Nanobody mutations against a transport-associated OB domain

The surface this nanobody covers is a mix of loops, strand residues and a short piece of helix, with small side chains and accessible backbone next to a few charged residues. It belongs to a transport-associated OB type 2 domain-containing protein from unclassified Gemmatimonadota. All structures and binding effects here are computed, not measured.

Target sequence: MTHEQEEAFDLGDRVAVLNDGRLEQVGAADELYERPASLFVATFVGRANVVRGGGATARALGAHDGEVLVVRPERLRFADAGLPGTVRERRYTGAAAFYQVETERGERLEVLAGPEAARVGDRVYLEPAGVLTFPEERA

Starting nanobody (VHH, 114 residues): QVQLVESGGGLVQAGGSLRLSCAASGSISSNGTMGWYRQAPGKQRELVAAILGGGYTNYADSVKGRFTLSRDNAKNTVYLQMNSLKPEDTAVYYCNVRDYKEYWGQGTQVTVSS

Co-folded model of the target and the binder:
């Protein structure tokens, strides 16, 4: 079991993110969210679907071997084409909902969409609207 | 700005073939979705085929087995090979690219005569 210390410091309108005492990134919150410098920062600053390379889902979405793909829930959309899946859960949040979509291989992906965009049990297609890729980090 | 340039449309007899091309100018993520939609007069625009950045491809049921979509990420170009064409394939064919934003071409006419 590995024990890691994750820290962020609010410096007014800037944020510093550290990993194990090392500075990973400093910037405005939206910069860290939209342009994270590493996988660590990407998953630290907000919700993320992390899809590791070597699998069919990662390759379909455009990752190469040795890469990890990150796609935010708001950057996956229900579309008329794309990666097929089945809606397994829906969590209403007001103006929107988070959907858990299971791929044909059993992977779960989270999608943020309109509150009536889909129902549990629906067959859907997922299309990315922007992805981030990072080198694979393995212990 | 991204501009899409379609080519390869025209008039062909039923049973014939055409190859459509769409070249994207400007910066497009290799993870974007590229594809083709079509619209016949008086009908709604419908998906023909789409291909994700990693090569995963979807086809409309009406074109499966007859049409083949491929992409060249180095040239930011998508190709639609259309074989065994039928009069019901007659439509304006639109190139579509979806990345952070959605882009459409101006369309190319495909006409299949009996």

Numbering is sequential along each chain and follows no antibody scheme. The binder's CDR2 lies across target A60 and A81 to P84, its framework residues Y37 and L47 meet target D80, and its CDR1 and CDR3 both reach target E127. Every mutation is in the binder, and each design is built on the baseline, meaning the best design so far.

1. The first design combines G to I at position 54 with N to S at position 58, both in CDR2. G54 grazes target R59, A60 and G62, while N58 rests on target A81 and G82 and hydrogen-bonds to the G82 backbone. If tested, the pair is predicted to come out far behind the baseline. No reliable binding pose emerges. Isoleucine may crowd the helix, but its effect is not isolated.

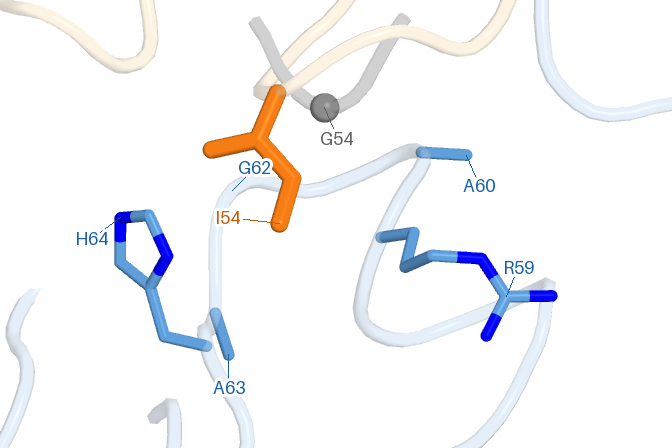
G to I at position 54 beside target R59, A60 and G62, with the old side chain gray, the new one orange and target residues blue. Dashes in these pictures mark polar contacts in a single prediction; the text goes by what most predictions agree on, which may be fewer bonds.

2. Next come G to W at position 53 in CDR2 and R to D at position 98 in CDR3. G53 lightly touches target A60 and G62, and R98 forms a salt bridge with target E127 while lying against target R77. Owing to these mutations, the modelled complex weakens sharply. It has no dependable pose, which could reflect tryptophan's bulk, repulsion between aspartate and E127, or both.

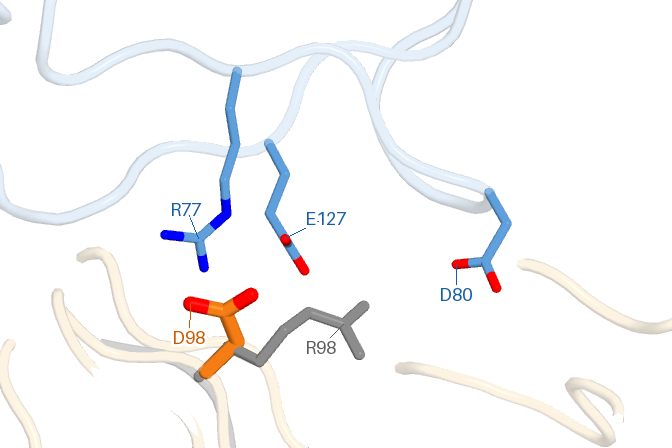
R to D at position 98, laid onto the earlier pose, with target R77, D80 and E127.

3. This design pairs Y to I at position 56 in CDR2 with D to E at position 99 in CDR3. Y56 covers target A60, G82 and P84, and D99 skims target R77, A129 and G130. The pair goes down as a large predicted regression from the baseline. I56 touches target A60 and L83, while E99 stays marginal. Binder L52 also loses target A60, and binder R98 leaves target R77. Losing the broad ring may loosen CDR2, though either mutation could contribute.

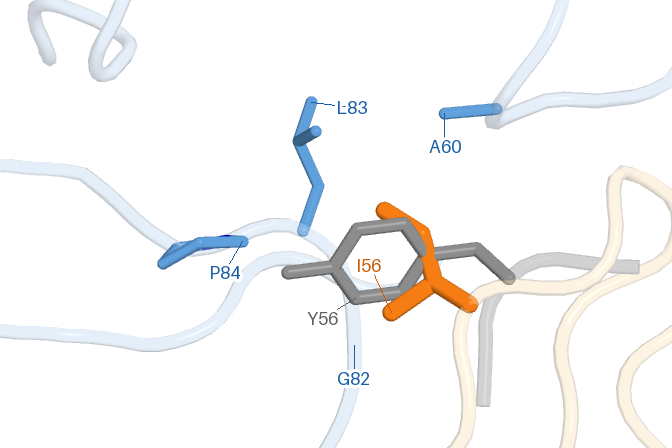
Y to I at position 56, with target A60, G82, L83 and P84.

4. Here T to Y at position 33 in CDR1 accompanies G to E at position 54. T33 hydrogen-bonds to target E127, and G54 sits at the edge of target R59, A60 and G62. Scored against the target, the variant shows a large loss in predicted affinity. It cannot be placed with confidence. Both new side chains are larger, so crowding at either site is plausible.

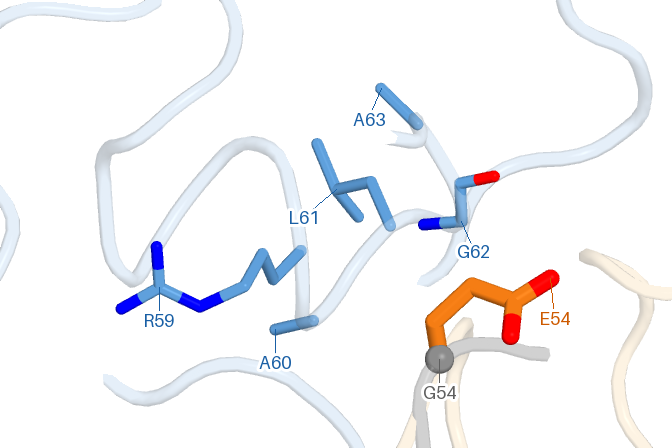
G to E at position 54, superposed on the earlier pose, with target R59 through A63.

5. N to S at position 58 now appears alone, replacing the asparagine that lies on target A81 and G82. The prediction flags a loss of affinity. Serine keeps the hydrogen bond to the G82 backbone but packs only against A81. Binder T33 loses its hydrogen bond to target E127 and binder L52 loses target G82, although the backbone of binder Y100 gains a bond to target R75. The shorter side chain seems to support the interface less well.

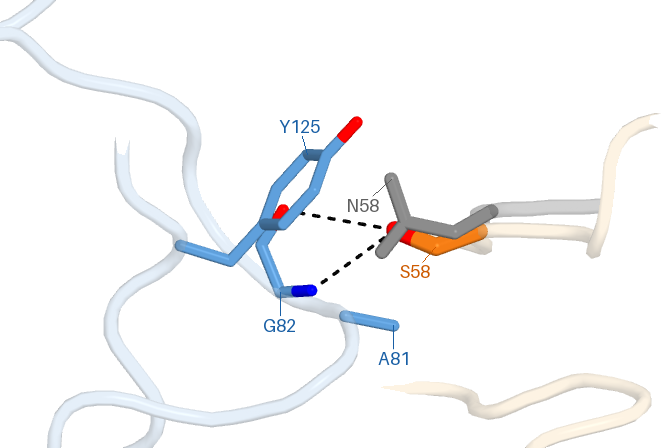
N to S at position 58, with target A81, G82 and Y125.

6. L to I at position 52 alters a CDR2 residue that spans target A60 and G82. Once it is introduced, the predicted interaction weakens greatly, and no convincing pose remains. The two side chains match in size and are both hydrophobic, so shape is the likely issue: isoleucine branches closer to the backbone.

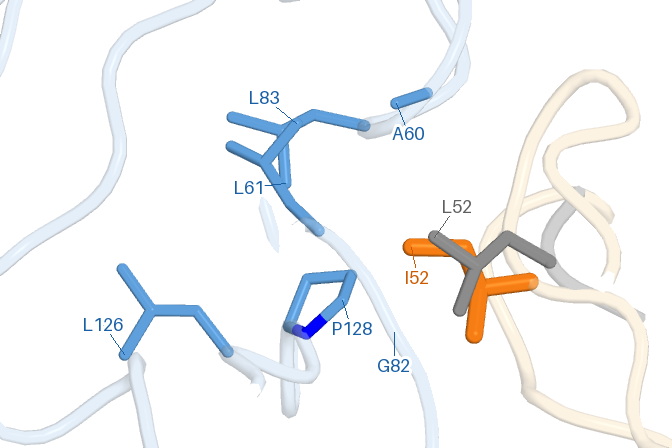
L to I at position 52, with target A60, L61, G82 and L83.

7. L to A at position 52 trims that same contact with target A60 and G82 to a methyl group. In a test, this design is expected to fall far behind the baseline. Its placement is uncertain, probably because alanine is too short to fill the space between the target's helix and loop.

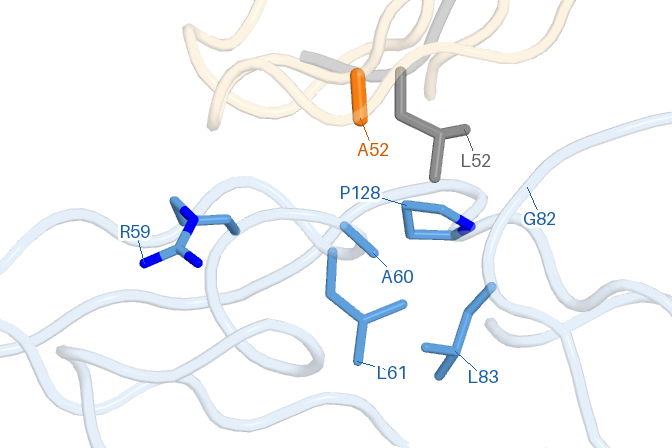
L to A at position 52, with target A60, G82, L83 and P128.

8. N to V at position 58 comes with R to H at position 98. The old residues supply a hydrogen bond to the target's G82 backbone and a salt bridge to its E127. With these mutations, the computed complex becomes much weaker and lacks a trustworthy pose. Valine's side chain cannot hydrogen-bond, and histidine is short and mostly neutral, so both polar links may be lost.

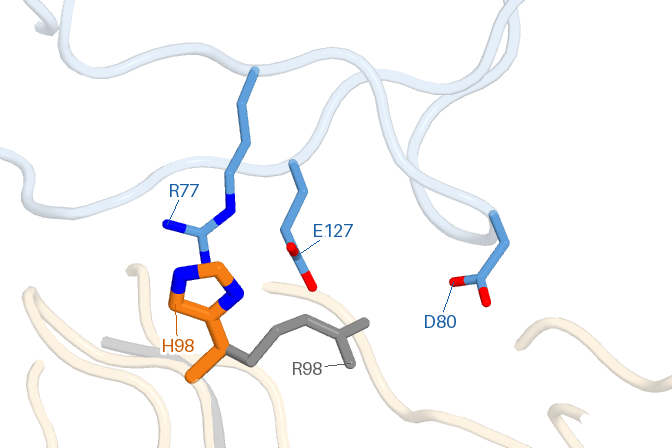
R to H at position 98, laid onto the earlier pose, with target R77, D80 and E127.

9. T to I at position 57 changes a CDR2 residue with no lasting target contact. The result is a predicted regression from the baseline. Isoleucine makes no steady contact either, but binder L52 no longer rests on target A60. Direct contacts at 57 do not explain this, though a shift in the loop might.

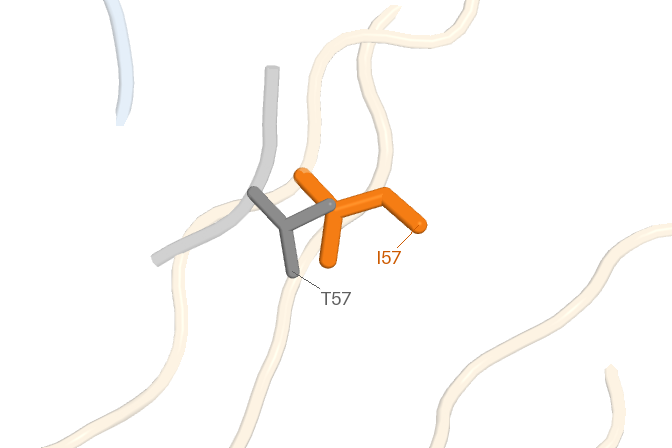
T to I at position 57, with no target residue near enough to draw.

10. L to I at position 52 returns alongside Y to F at position 56. Both old residues touch target A60 and G82, and Y56 also reaches target P84. This variant scores as a large loss in computed affinity, with no reliable pose. Isoleucine alone does as much in design 6, so this says little about the tyrosine hydroxyl.

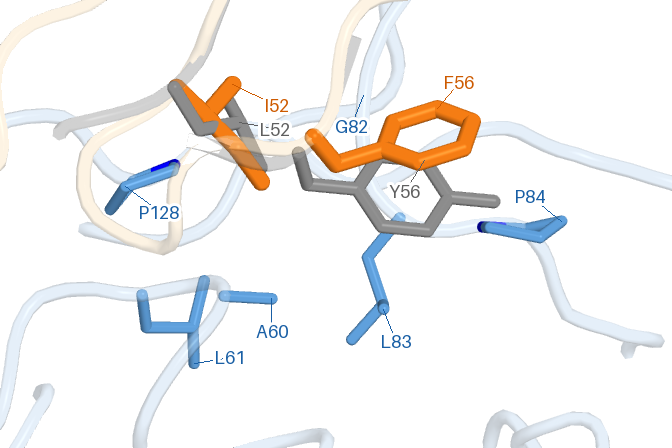
L to I at position 52 and Y to F at position 56, overlaid on the earlier pose, with target A60, G82, L83 and P84.

11. T to R at position 33 is paired with D to Y at position 99. T33 hydrogen-bonds to target E127, while D99 only brushes target R77, A129 and G130. The prediction flags a large affinity gain, and both mutations enter the baseline. R33 forms salt bridges with target D80 and E127 and hydrogen-bonds to the target's A81 backbone. Y99 lies on target P128, A129 and G130, bonds to the target's V131 backbone, and uses its own backbone to bond to target R77. Binder L52 gains target L83, while binder R98 stops packing against R77. A long cation plausibly suits the two acids, but this design alone cannot divide the credit.

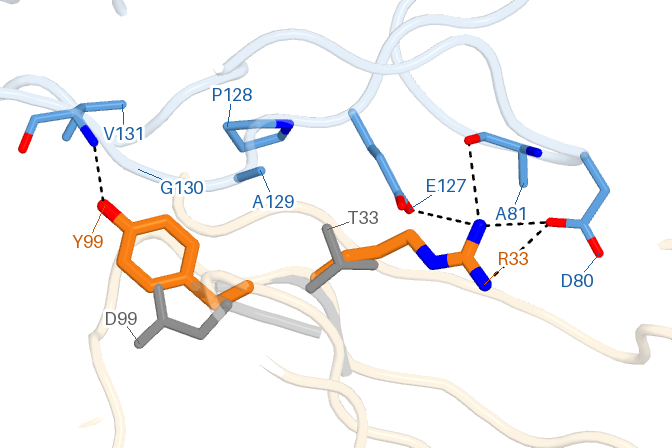
T to R at position 33 and D to Y at position 99, with target D80, A81 and E127 through V131.

12. G to D at position 53 replaces a glycine in slight contact with target A60 and G62. Once aspartate is introduced, the modelled interaction weakens severely relative to the new baseline. No pose is well supported. There may be no room for a side chain here, and a carboxylate could also be unwelcome near target E127.

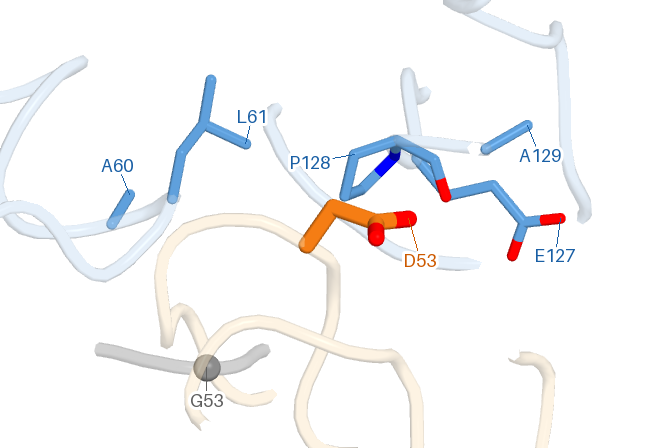
G to D at position 53, laid onto the earlier pose, with target A60, L61, E127 and P128.

13. L to Y at position 52 replaces the leucine now seated on target A60, G82 and L83. If tested, it is predicted to trail the baseline by a wide margin. The binder adopts a different pose, with Y52 hydrogen-bonding to target E67 and lying against target T133, F134 and P135. The ring probably does not fit leucine's site, and the new contacts do not appear to compensate.

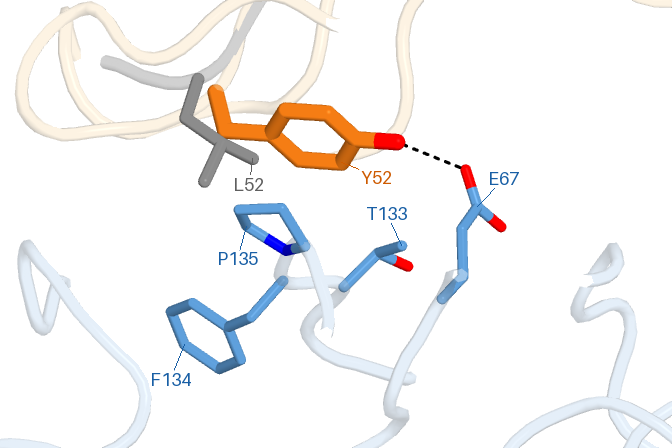
L to Y at position 52, with the old binder laid onto the new pose beside target E67, T133, F134 and P135.

14. Y to H at position 56 changes the ring that covers target A60, G82 and P84. Owing to this mutation, the predicted complex weakens greatly. The pose changes here too, leaving H56 against target P135. A smaller, more polar ring seems a poor substitute on the original, largely nonpolar patch.

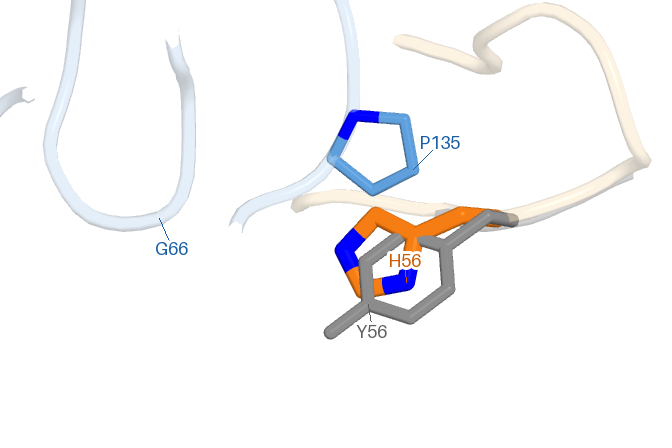
Y to H at position 56, with the old binder laid onto the new pose beside target G66 and P135.

15. Y to D at position 99 restores the starting residue, removing the ring that lies on target P128, A129 and G130 and bonds to the target's V131 backbone. This registers as a predicted improvement and becomes the baseline. D99 keeps only the backbone hydrogen bond to target R77, and binder R98 loses a salt bridge to target D80. The contacts do not explain the gain, although aspartate might suit the positive charge of R77. With R33 now the only difference from the start, the earlier advance can be assigned to it.

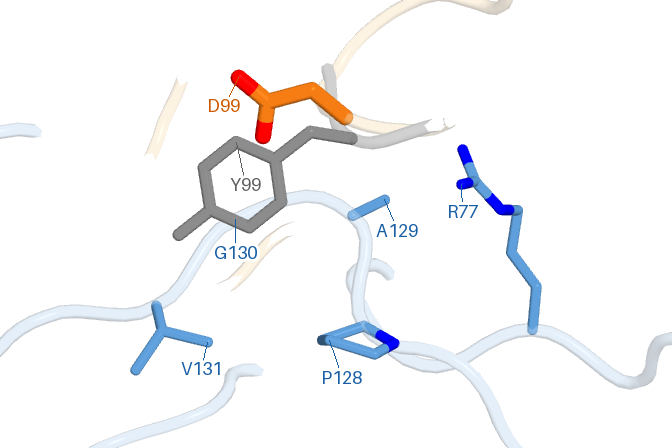
Y to D at position 99, with target R77 and P128 through V131.

16. R to E at position 33 reverses the charge of the residue that links target D80 and E127 and bonds to the target's A81 backbone. Scored against the target, the variant shows a steep loss in predicted affinity. No credible pose is found, as would be expected if glutamate is repelled by the two acids that attract arginine.

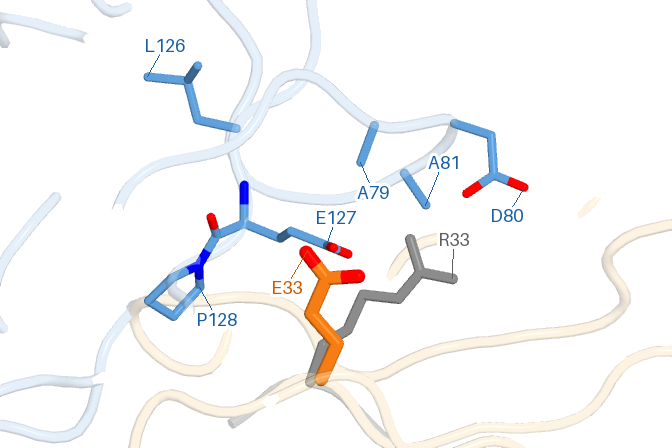
R to E at position 33, superposed on the earlier pose, with target D80, A81 and E127.

17. G to E at position 53 comes with D to V at position 99. G53 grazes target A60, L61 and G62, and the D99 backbone bonds to target R77. The pair is flagged for a large predicted loss of affinity, and its pose is unresolved. Design 12 makes position 53 the likelier cause, but valine's effect is not separated out.

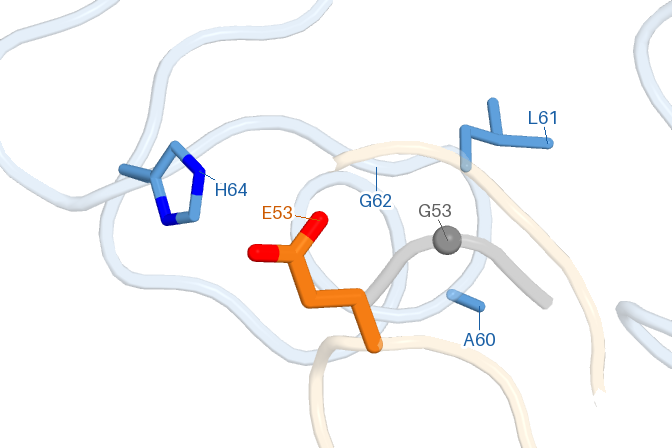
G to E at position 53, with target A60, L61, G62 and H64.

The best design overall is number 15, whose only net mutation is T to R at position 33. Its predicted binding is far better than that of the starting nanobody, and its interface is modelled with confidence.

Final sequence: QVQLVESGGGLVQAGGSLRLSCAASGSISSNGRMGWYRQAPGKQRELVAAILGGGYTNYADSVKGRFTLSRDNAKNTVYLQMNSLKPEDTAVYYCNVRDYKEYWGQGTQVTVSS

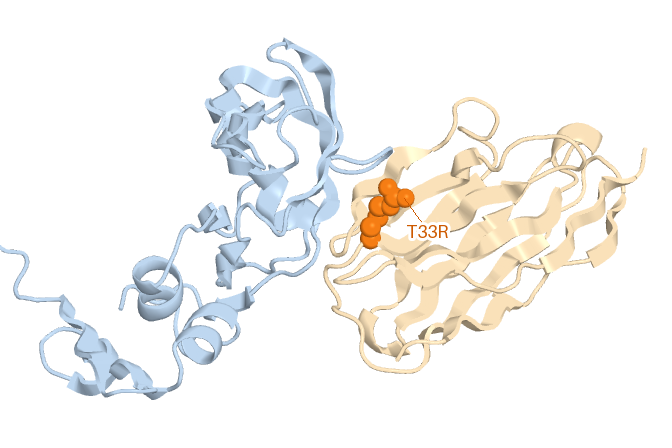
The whole final complex, with the target pale blue, the binder pale orange and the side chain from T to R at position 33 as orange spheres.

Above all, the predictions favor a long, positively charged side chain at binder position 33, where arginine reaches both target D80 and E127. Binder R98 adds a second salt bridge to E127, although its replacements are only tried alongside other mutations. Aspartate is preferred to tyrosine at 99, so more contacts need not mean better predicted binding. Around these, binder N31 meets target L61 and V131, binder Y37 and L47 meet target D80, and binder Y100 covers target R75, A129 and G130. None of those four is varied.

In CDR2, the predictions favor a close fit to small residues and backbone: leucine at 52 against target A60, G82 and L83, tyrosine at 56 over target A60 and P84, asparagine at 58 bonding to the target's G82 backbone, and threonine over isoleucine at 57. Glycine is the safest choice at 53 and at 54, whose backbone bonds to that of target A60 in the final model, though the evidence for 54 comes only from paired mutations. What the predictions disfavor is an acid facing target D80 and E127, added bulk at the two glycines, and even conservative reshaping of the leucine at 52.